Q: A tyrosine lies amid the helices of the site on this target, a DUF3805 domain-containing protein from Niastella. What faces it?

The target sequence: MISFLVPYLFIVLNHLNINNVPMNEFELPKTWTKDFTITYSFSTTKFKFSYDSCIYTIQPGISVPQTGVFAMTDPDRTEILKMMHELKVNTIKSKKTIAAVSDGWEKSLHFGVYVIEAGTSYTMSDTHKEIFSNACEYLHGFVLMKRSKTK

The starting minibinder: MEEEEEEEKYEDFTYEQALELRNEVFEDVKTEEELEALLKEYYEKHGNYDFLLAARYAFMNRRRREKEKEKEEQ

Co-folded model of the target and the binder:
């Protein structure tokens, strides 16, 4: 059996509005302090950006997960934080639905202690979905560009 | 019963490809729609999802820099 060019797999989100609204925007720090982290998680793909390093796991397709690490420089910390501010990630509101979904997906972003979760068990406005998606794709692309330099 | 298709091949994303994205995608692409069309074409031709993510990363950085320059010129 041969592989064909395959279009993207699309995941349909189940959107239920529960009105469990977070109160205020969290504060995204102006500078990256030594105790600040950004964490991304989606299935086996996981990143942890710390002050000095990023530890990552990626799984291209159904291949074996690949783990690596790279150093975080002052420009790296500045670039990522500026983009998160520009995207306004601190404004994302995600509400967990009561409905249980057995065949779903979940992504999460942590900015320090602030957690943003998205997926089939969560509701987000279209605007917030776009912000969340852009943040996730940016961080993922950042890791890929760093990995390409160390290969 | 078997549903297993052949695994998709996954071409690793190289540093040279990253440099090409930085230098070339930025020059010709003005809108999100143009970017998405280009990325779809590349994916259909190469099957490399990592290339798409790297391209979006590069485009987003360009957009941020352009907005910063606009603010400085006020």
């Amino acid at each position: 059996m041969i592989s064909f060019l395959v279009p993207y797999l699309f995941i349909v989100l189940n959107h239920l509005n529960i009105n469990n609204v977070p109160m205020n925007e969290f504060e995204l720090p102006k500078t990256w302090t030594k105790d600040f982290t950004i964490t991304y998680s989606f299935s086996t793909t996981k990143f942890k950006f710390s002050y000095d390093s990023c530890i990552y796991t990626i799984q291209p397709g159904i291949s074996v997960p690949q783990t690596g690490v790279f150093a975080m420089t002052d420009p790296d910390r500045t670039e990522i934080l500026k983009m998160m501010h520009e995207l306004k990630v601190n404004t994302i509101k995600s509400k967990k639905t009561i409905a249980a979904v057995s065949d779903g997906w979940e992504k999460s972003l942590h900015f320090g202690v602030y957690v943003i979760e998205a997926g089939t068990s969560y509701t987000m406005s279209d605007t917030h979905k776009e912000i969340f998606s852009n943040a996730c794709e940016y961080l993922h692309g950042f890791v890929l560009m760093k990995r390409s330099k160390t290969k | 019963m078997e549903e297993e298709e052949e695994e998709e091949k996954y071409e690793d994303f190289t540093y040279e490809q990253a440099l090409e994205l930085r230098n070339e995608v930025f020059e010709d692409v003005k809108t999100e729609e143009e970017l998405e069309a280009l990325l779809k074409e590349y994916y259909e031709k190469h099957g490399n999802y990592d290339f798409l993510l790297a391209a979006r990363y590069a485009f987003m950085n360009r957009r941020r820099r352009e907005k910063e320059k606009e603010k400085e010129e006020q």

A: That is the target's Y138, and it meets Y57, M60 and N61 on the binder's third helix. The binder has 74 residues, so higher numbers always belong to the target. All structures and binding outcomes here are computed estimates, and none has been measured. Each mutant is built on and compared with the best design so far, the incumbent.

Q: What does E6M/K67G do?

A: Predicted binding is reduced, and no reliable pose emerges. The binder's E6, in the opening loop, has no lasting contact, but K67 on helix 3 forms a salt bridge with the target's E86. Glycine cannot make that bridge and tends to loosen helices, so it is the likelier cause.

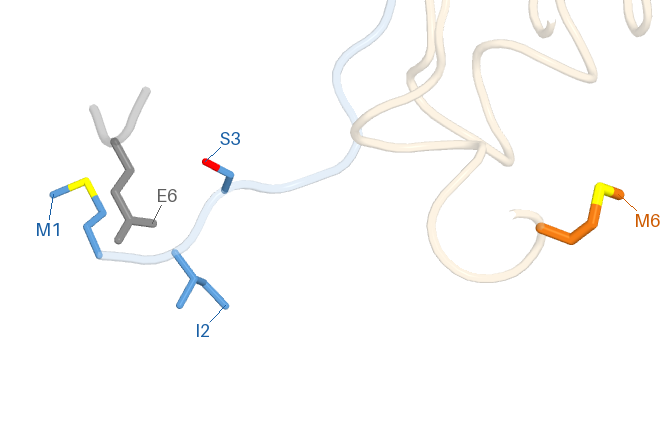
E6M is overlaid on the earlier pose near the target's M1, I2 and S3, with the old side chain gray, the new orange and target residues blue. Dashes in these pictures mark polar contacts in a single prediction; the text follows the consensus of the predictions, so the two can differ.

Q: And A54T/R64L?

A: This mutant is predicted to bind better and becomes the incumbent. On helix 3, R64 holds a positive charge near the target's K82. Leucine keeps the packing against K82 and M83 and adds E86, plausibly relieving repulsion. The pose also shifts, and position 54 trades the target's M145 for L144, so the credit cannot be divided.

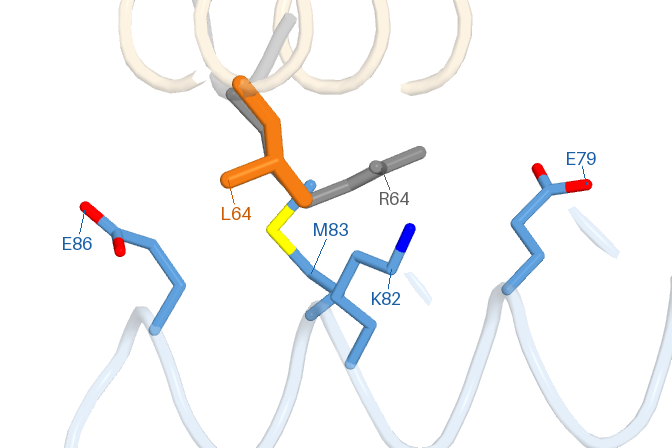
R64L is shown with the target's E79, K82, M83 and E86.

Q: How does L53Y/Y57R fare?

A: Predicted binding is sharply reduced, with no dependable pose. Both positions are on helix 3. L53 rests against the target's E137, H140 and L144, while Y57 hydrogen-bonds to E79 and lies across Y138, G141, F142 and M145. That largely nonpolar patch probably suits a ring better than a charge, though either mutation could be responsible.

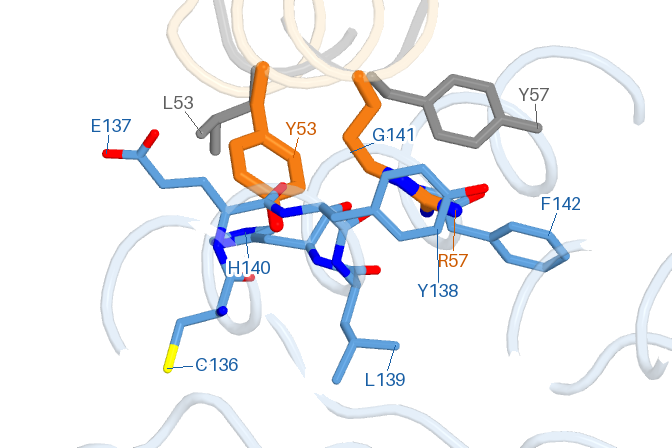
L53Y/Y57R is overlaid on the earlier pose by the target's E137, Y138, H140, G141 and F142.

Q: What about M1Y/D12T/E33W/Y49H?

A: Predicted binding is essentially unchanged, and the incumbent stays. Binder position 1 makes no steady contact either way. The loop's D12 loses its salt bridge to the target's R147, and position 49 its faint touch on E137. On helix 2, the previously free position 33 now packs against the target's W105, A118, M124 and K129. The pose is different, so this says little about the original interface.

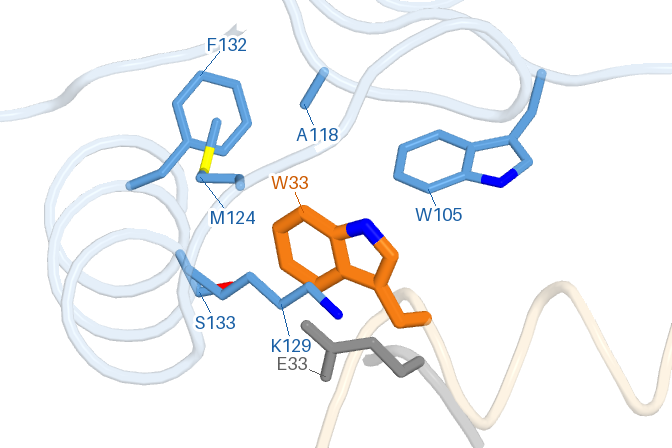
E33W is shown by the target's W105, A118, M124 and K129, with the old binder overlaid on the new pose.

Q: What comes of T54N/R56N/M60R/E68L?

A: The set is predicted to be very harmful, and the pose becomes uncertain. Along helix 3, it removes salt bridges from R56 to the target's E137 and from E68 to K82, and alters the residue touching L144. It also puts a charge where M60 nestles among the target's M83, L87, N134 and Y138. Any of these could contribute.

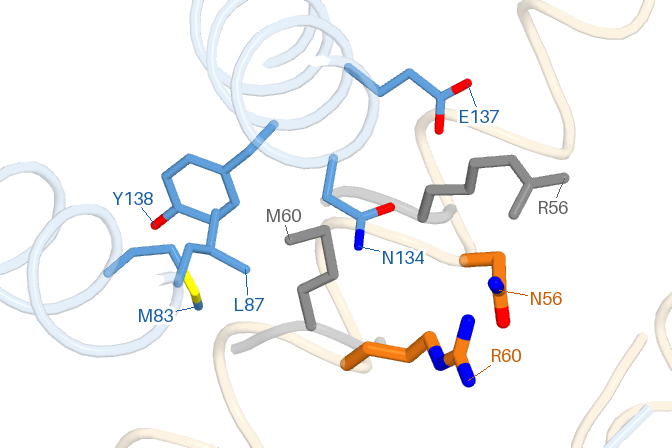
R56N and M60R are overlaid on the earlier pose by the target's M83, L87, N134, E137 and Y138.

Q: And F13L/Y15R/T54S/Y57R?

A: This mutant is predicted to bind far worse, and cannot be placed with confidence. In the incumbent, the loop's F13 touches the target's S148, helix 1's Y15 lies against M145, S148 and K149, and T54 meets L144. Arginine at 15 might repel K149, and the ring at 57 is gone again.

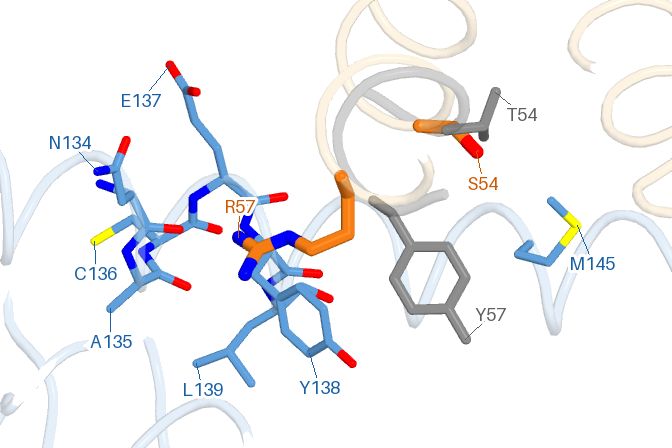
T54S and Y57R are overlaid on the earlier pose by the target's E137, Y138 and M145.

Q: What happens with T54V/Y57R?

A: Predicted binding is again greatly reduced, without a trustworthy pose. Valine is close in shape to the threonine against the target's L144, so suspicion falls on Y57R, common to three steep declines. It is never tested alone, however.

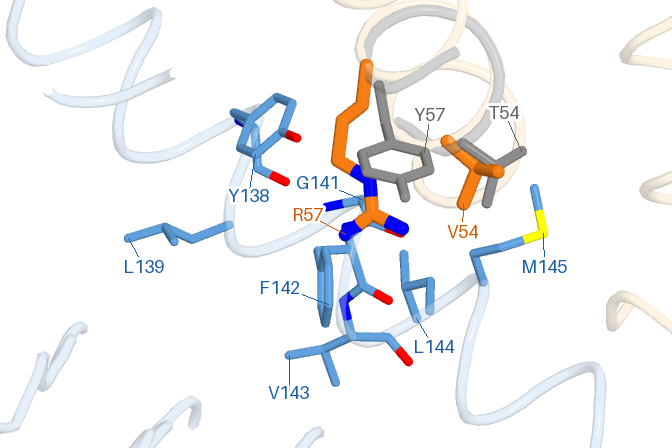
T54V/Y57R is overlaid on the earlier pose by the target's Y138, G141, F142, L144 and M145.

Q: How about L52Y/R56K?

A: Predicted binding is improved, and both mutations are carried forward. On helix 3, L52 has no steady partner, whereas tyrosine hydrogen-bonds to the target's E137. K56 preserves the salt bridge to E137, packs against it and hydrogen-bonds to N134. The binder's Y49 also gains a hydrogen bond to E137, so a richer polar network there may explain the gain.

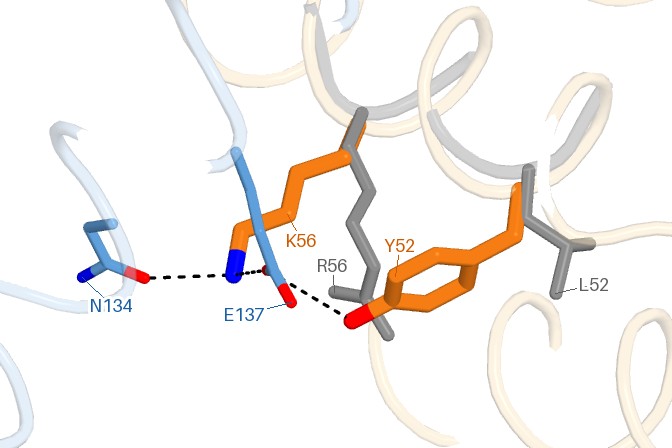
L52Y/R56K is shown with the target's N134 and E137.

Q: What does L19E/E24T/L38Y/Y42L do?

A: The group is predicted to be helpful, making a new incumbent. These positions on helices 1 and 2 have no lasting target contact before or after. Elsewhere, the binder's F13 loses packing against the target's L144 and S148, and T54 against L144. The contacts do not explain the improvement.

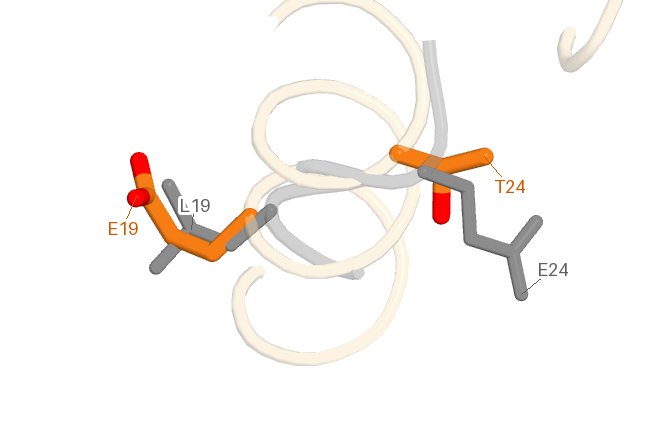
L19E and E24T are shown, with no target residue near enough to draw.

Q: And E6N/L53N?

A: This pair is predicted to bind much worse, leaving no credible pose. E6 has no steady partner, so the likelier cause is L53N. A short polar side chain would cover the target's E137, H140 and L144 less well than leucine.

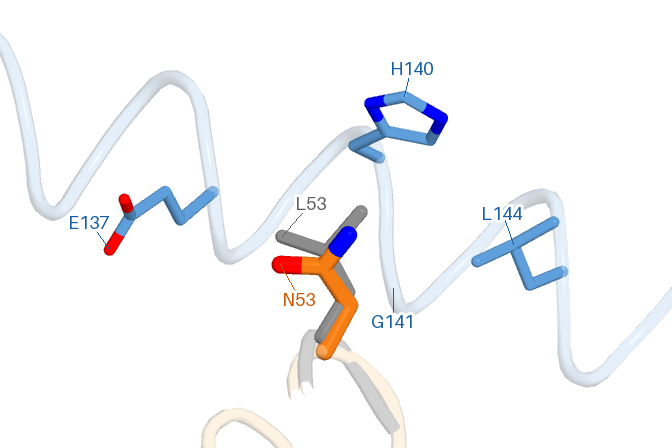
L53N is overlaid on the earlier pose by the target's E137, H140, G141 and L144.

Q: What of E4H/F13R/D50N/L53F?

A: Predicted binding is heavily reduced, and the pose is unresolved. In the opening loop, E4 is free and F13 only grazes the target's S148 and K151, where arginine could meet repulsion. On helix 3, D50 packs against the target's L144, beside L53. With these changes combined, phenylalanine at 53 cannot be judged separately.

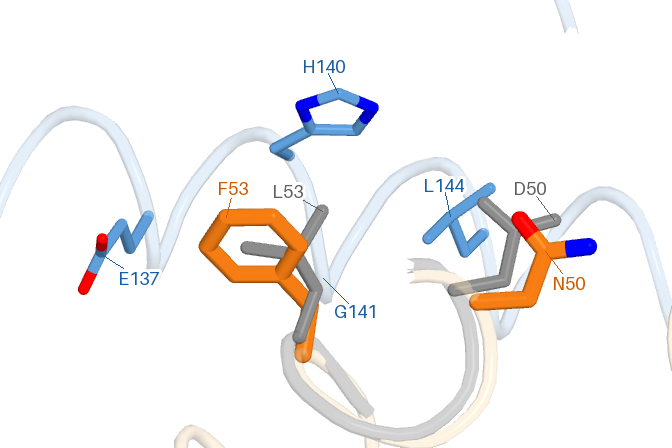
D50N and L53F are overlaid on the earlier pose by the target's E137, H140, G141 and L144.

Q: How does F13L/L53Y fare?

A: It is predicted to bind far better and takes over as incumbent. L13 only brushes the target's S148, while Y53 covers E137, H140 and L144 as leucine did. The binder's Y57 gains packing against E79, and D12 loses a salt bridge to K151. A broad ring with a polar tip may suit the mixed surface under 53, though neither mutation is isolated. Both appeared earlier alongside Y57R, which may have masked their value.

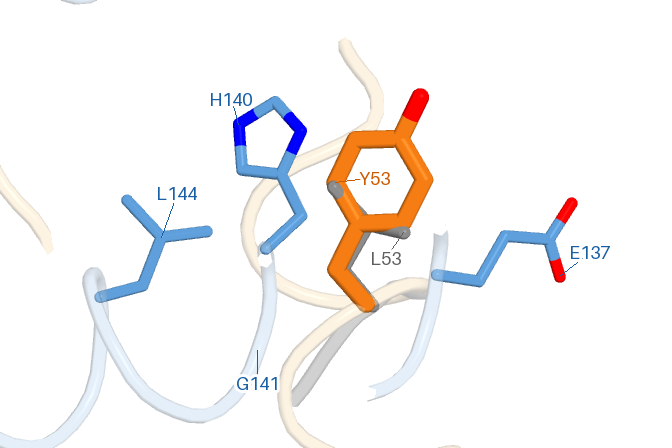
L53Y is shown with the target's E137, H140, G141 and L144.

Q: What about K56Q/L64M?

A: Predicted binding is strongly reduced. Glutamine hydrogen-bonds to the target's N134 and E137 but cannot form lysine's salt bridge. Methionine keeps leucine's partners, K82, M83 and E86, while the binder's Y57 and N61 lose packing against E79 and Y138 respectively. The missing charge is a reasonable suspect, but methionine may also fit less well.

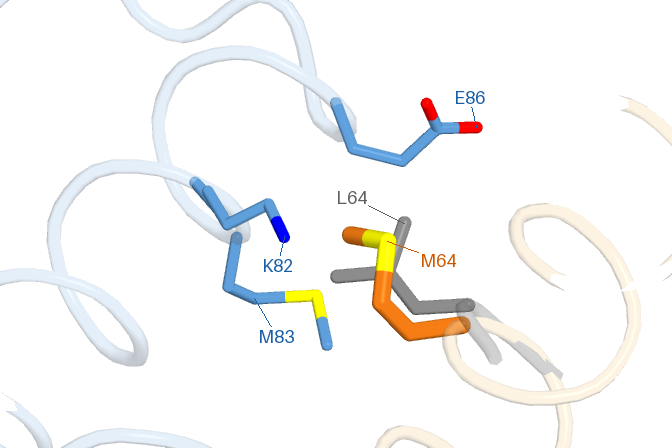
L64M is shown with the target's K82, M83 and E86.

Q: And Y10N/K56L?

A: The pair is predicted to be harmful. Asparagine gives up the packing of the loop's Y10 on the target's P60. L56 still touches E137 but loses the salt bridge and the hydrogen bond to N134. The pose shifts, and the binder's Y57 and N61 lose their hydrogen bonds to E79. This too is consistent with a preference for positive charge at 56.

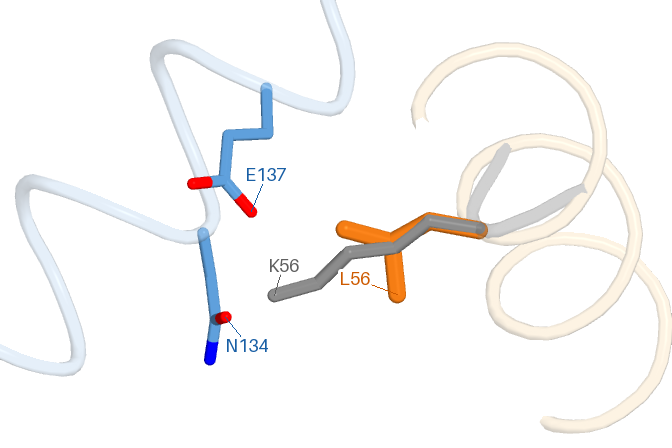
K56L is shown with the target's N134 and E137.

Q: What does Y15L/A18F do?

A: It is predicted to be harmless, with no clear gain, so it is not kept. On helix 1, L15 retains the target's K149 but lets go of S148, and F18 meets M145 just as alanine did. This edge seems tolerant, unless the changes offset each other.

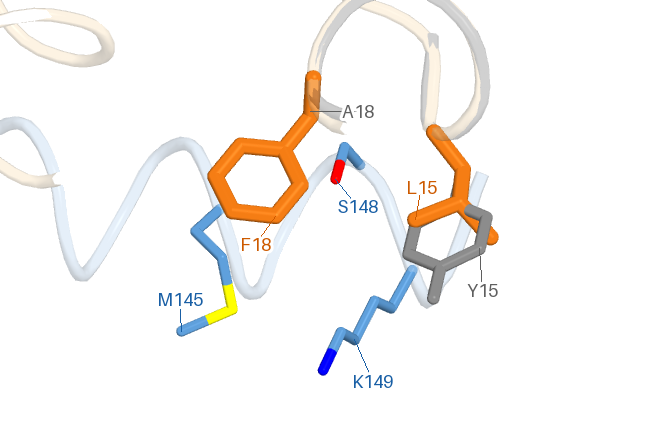
Y15L/A18F is shown with the target's M145, S148 and K149.

Q: How about L21V/T54V?

A: Predicted binding is about the same, and the incumbent stands. Position 21 on helix 1 stays out of contact. T54 skims the target's G141, L144 and M145, while valine packs against M145. The binder's Y52 and M60 gain contact with E137, but K56 loses its hydrogen bond to N134. Valine's acceptance here strengthens the earlier case against Y57R.

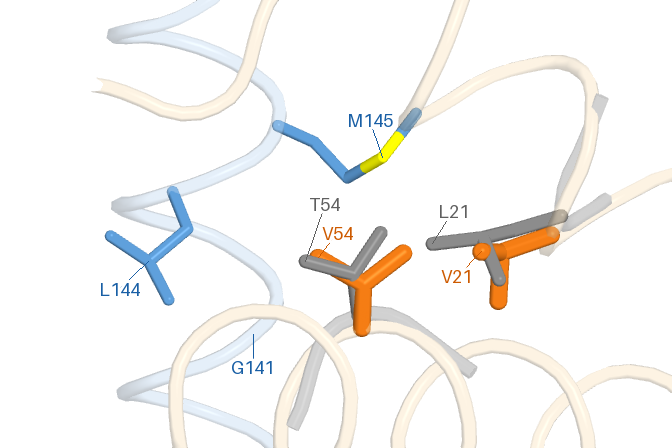
L21V/T54V is shown with the target's G141, L144 and M145.

Q: And L13T/L64Y?

A: This mutant is predicted to bind substantially worse. Position 13 still just brushes the target's S148, and Y64 keeps K82, M83 and E86. However, the pose shifts, breaking the binder's E68 salt bridge to K82 and Y15's packing on S148. Tyrosine may be too bulky at 64.

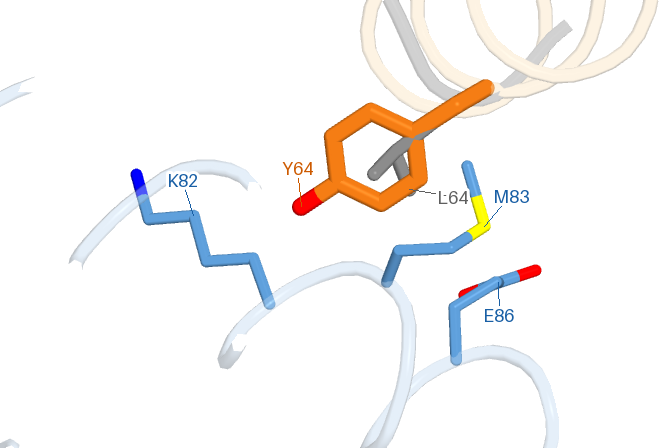
L64Y is shown with the target's K82, M83 and E86.

Q: What comes of L64G/E68Y?

A: Predicted binding is reduced by a wide margin. Glycine scarcely reaches the target's M83 and E86, and Y68 replaces the salt bridge to K82 with packing alone. The binder's N61 also loses packing against Y138. Lost bulk, lost charge and a looser helix could all contribute.

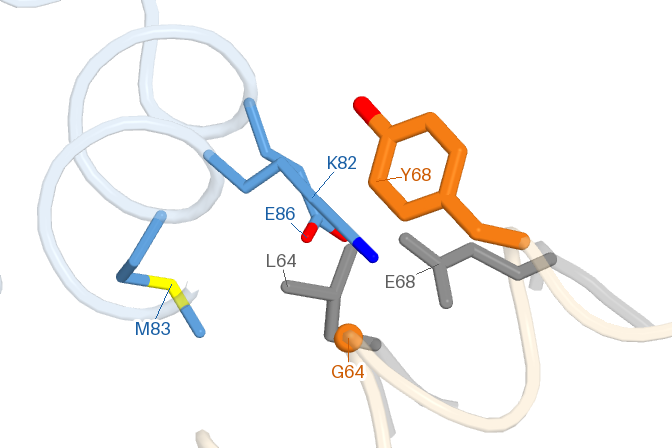
L64G/E68Y is shown with the target's K82, M83 and E86.

Q: Which design is best overall?

A: The incumbent formed by F13L/L53Y, which also carries A54T/R64L, L52Y/R56K and L19E/E24T/L38Y/Y42L. It is predicted to bind far better than the start, with a confidently modelled interface.

Its sequence: MEEEEEEEKYEDLTYEQAEELRNTVFEDVKTEEELEAYLKELYEKHGNYDFYYTAKYAFMNRRLREKEKEKEEQ

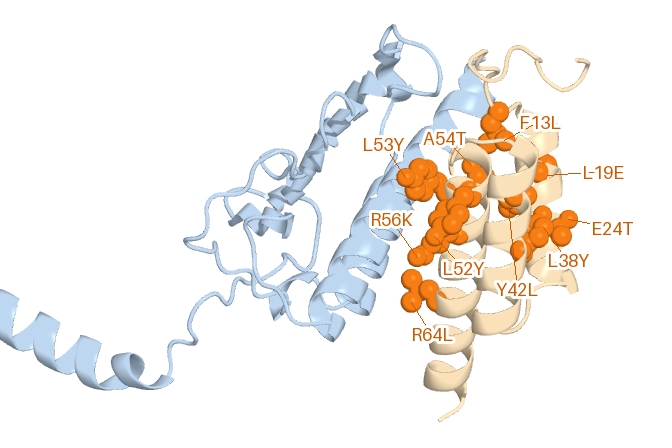
The final complex shows the target in pale blue and the binder in pale orange, with side chains that differ from the start as orange spheres.

Q: What does this target want from a binder?

A: The predictions favor an interface carried by helix 3, though every mutant combines mutations, so individual preferences are inferred. At its center, the binder's Y57 covers the target's Y138, G141, F142 and M145 and hydrogen-bonds to E79, supported by nonpolar M60 and hydrogen-bonding N61. Tyrosine suits position 53, against E137, H140 and L144, and a medium-sized leucine suits 64, against K82, M83 and E86.

Around that core, the predictions favor complementary charges: binder K56 with the target's E137, K67 with E86, and E68 with K82. Binder positions 15, 18 and 54 appear more forgiving. They disfavor mutants with arginine at 57 or 60, asparagine at 53, a neutral residue at 56, methionine or tyrosine at 64, or glycine at 64 or 67.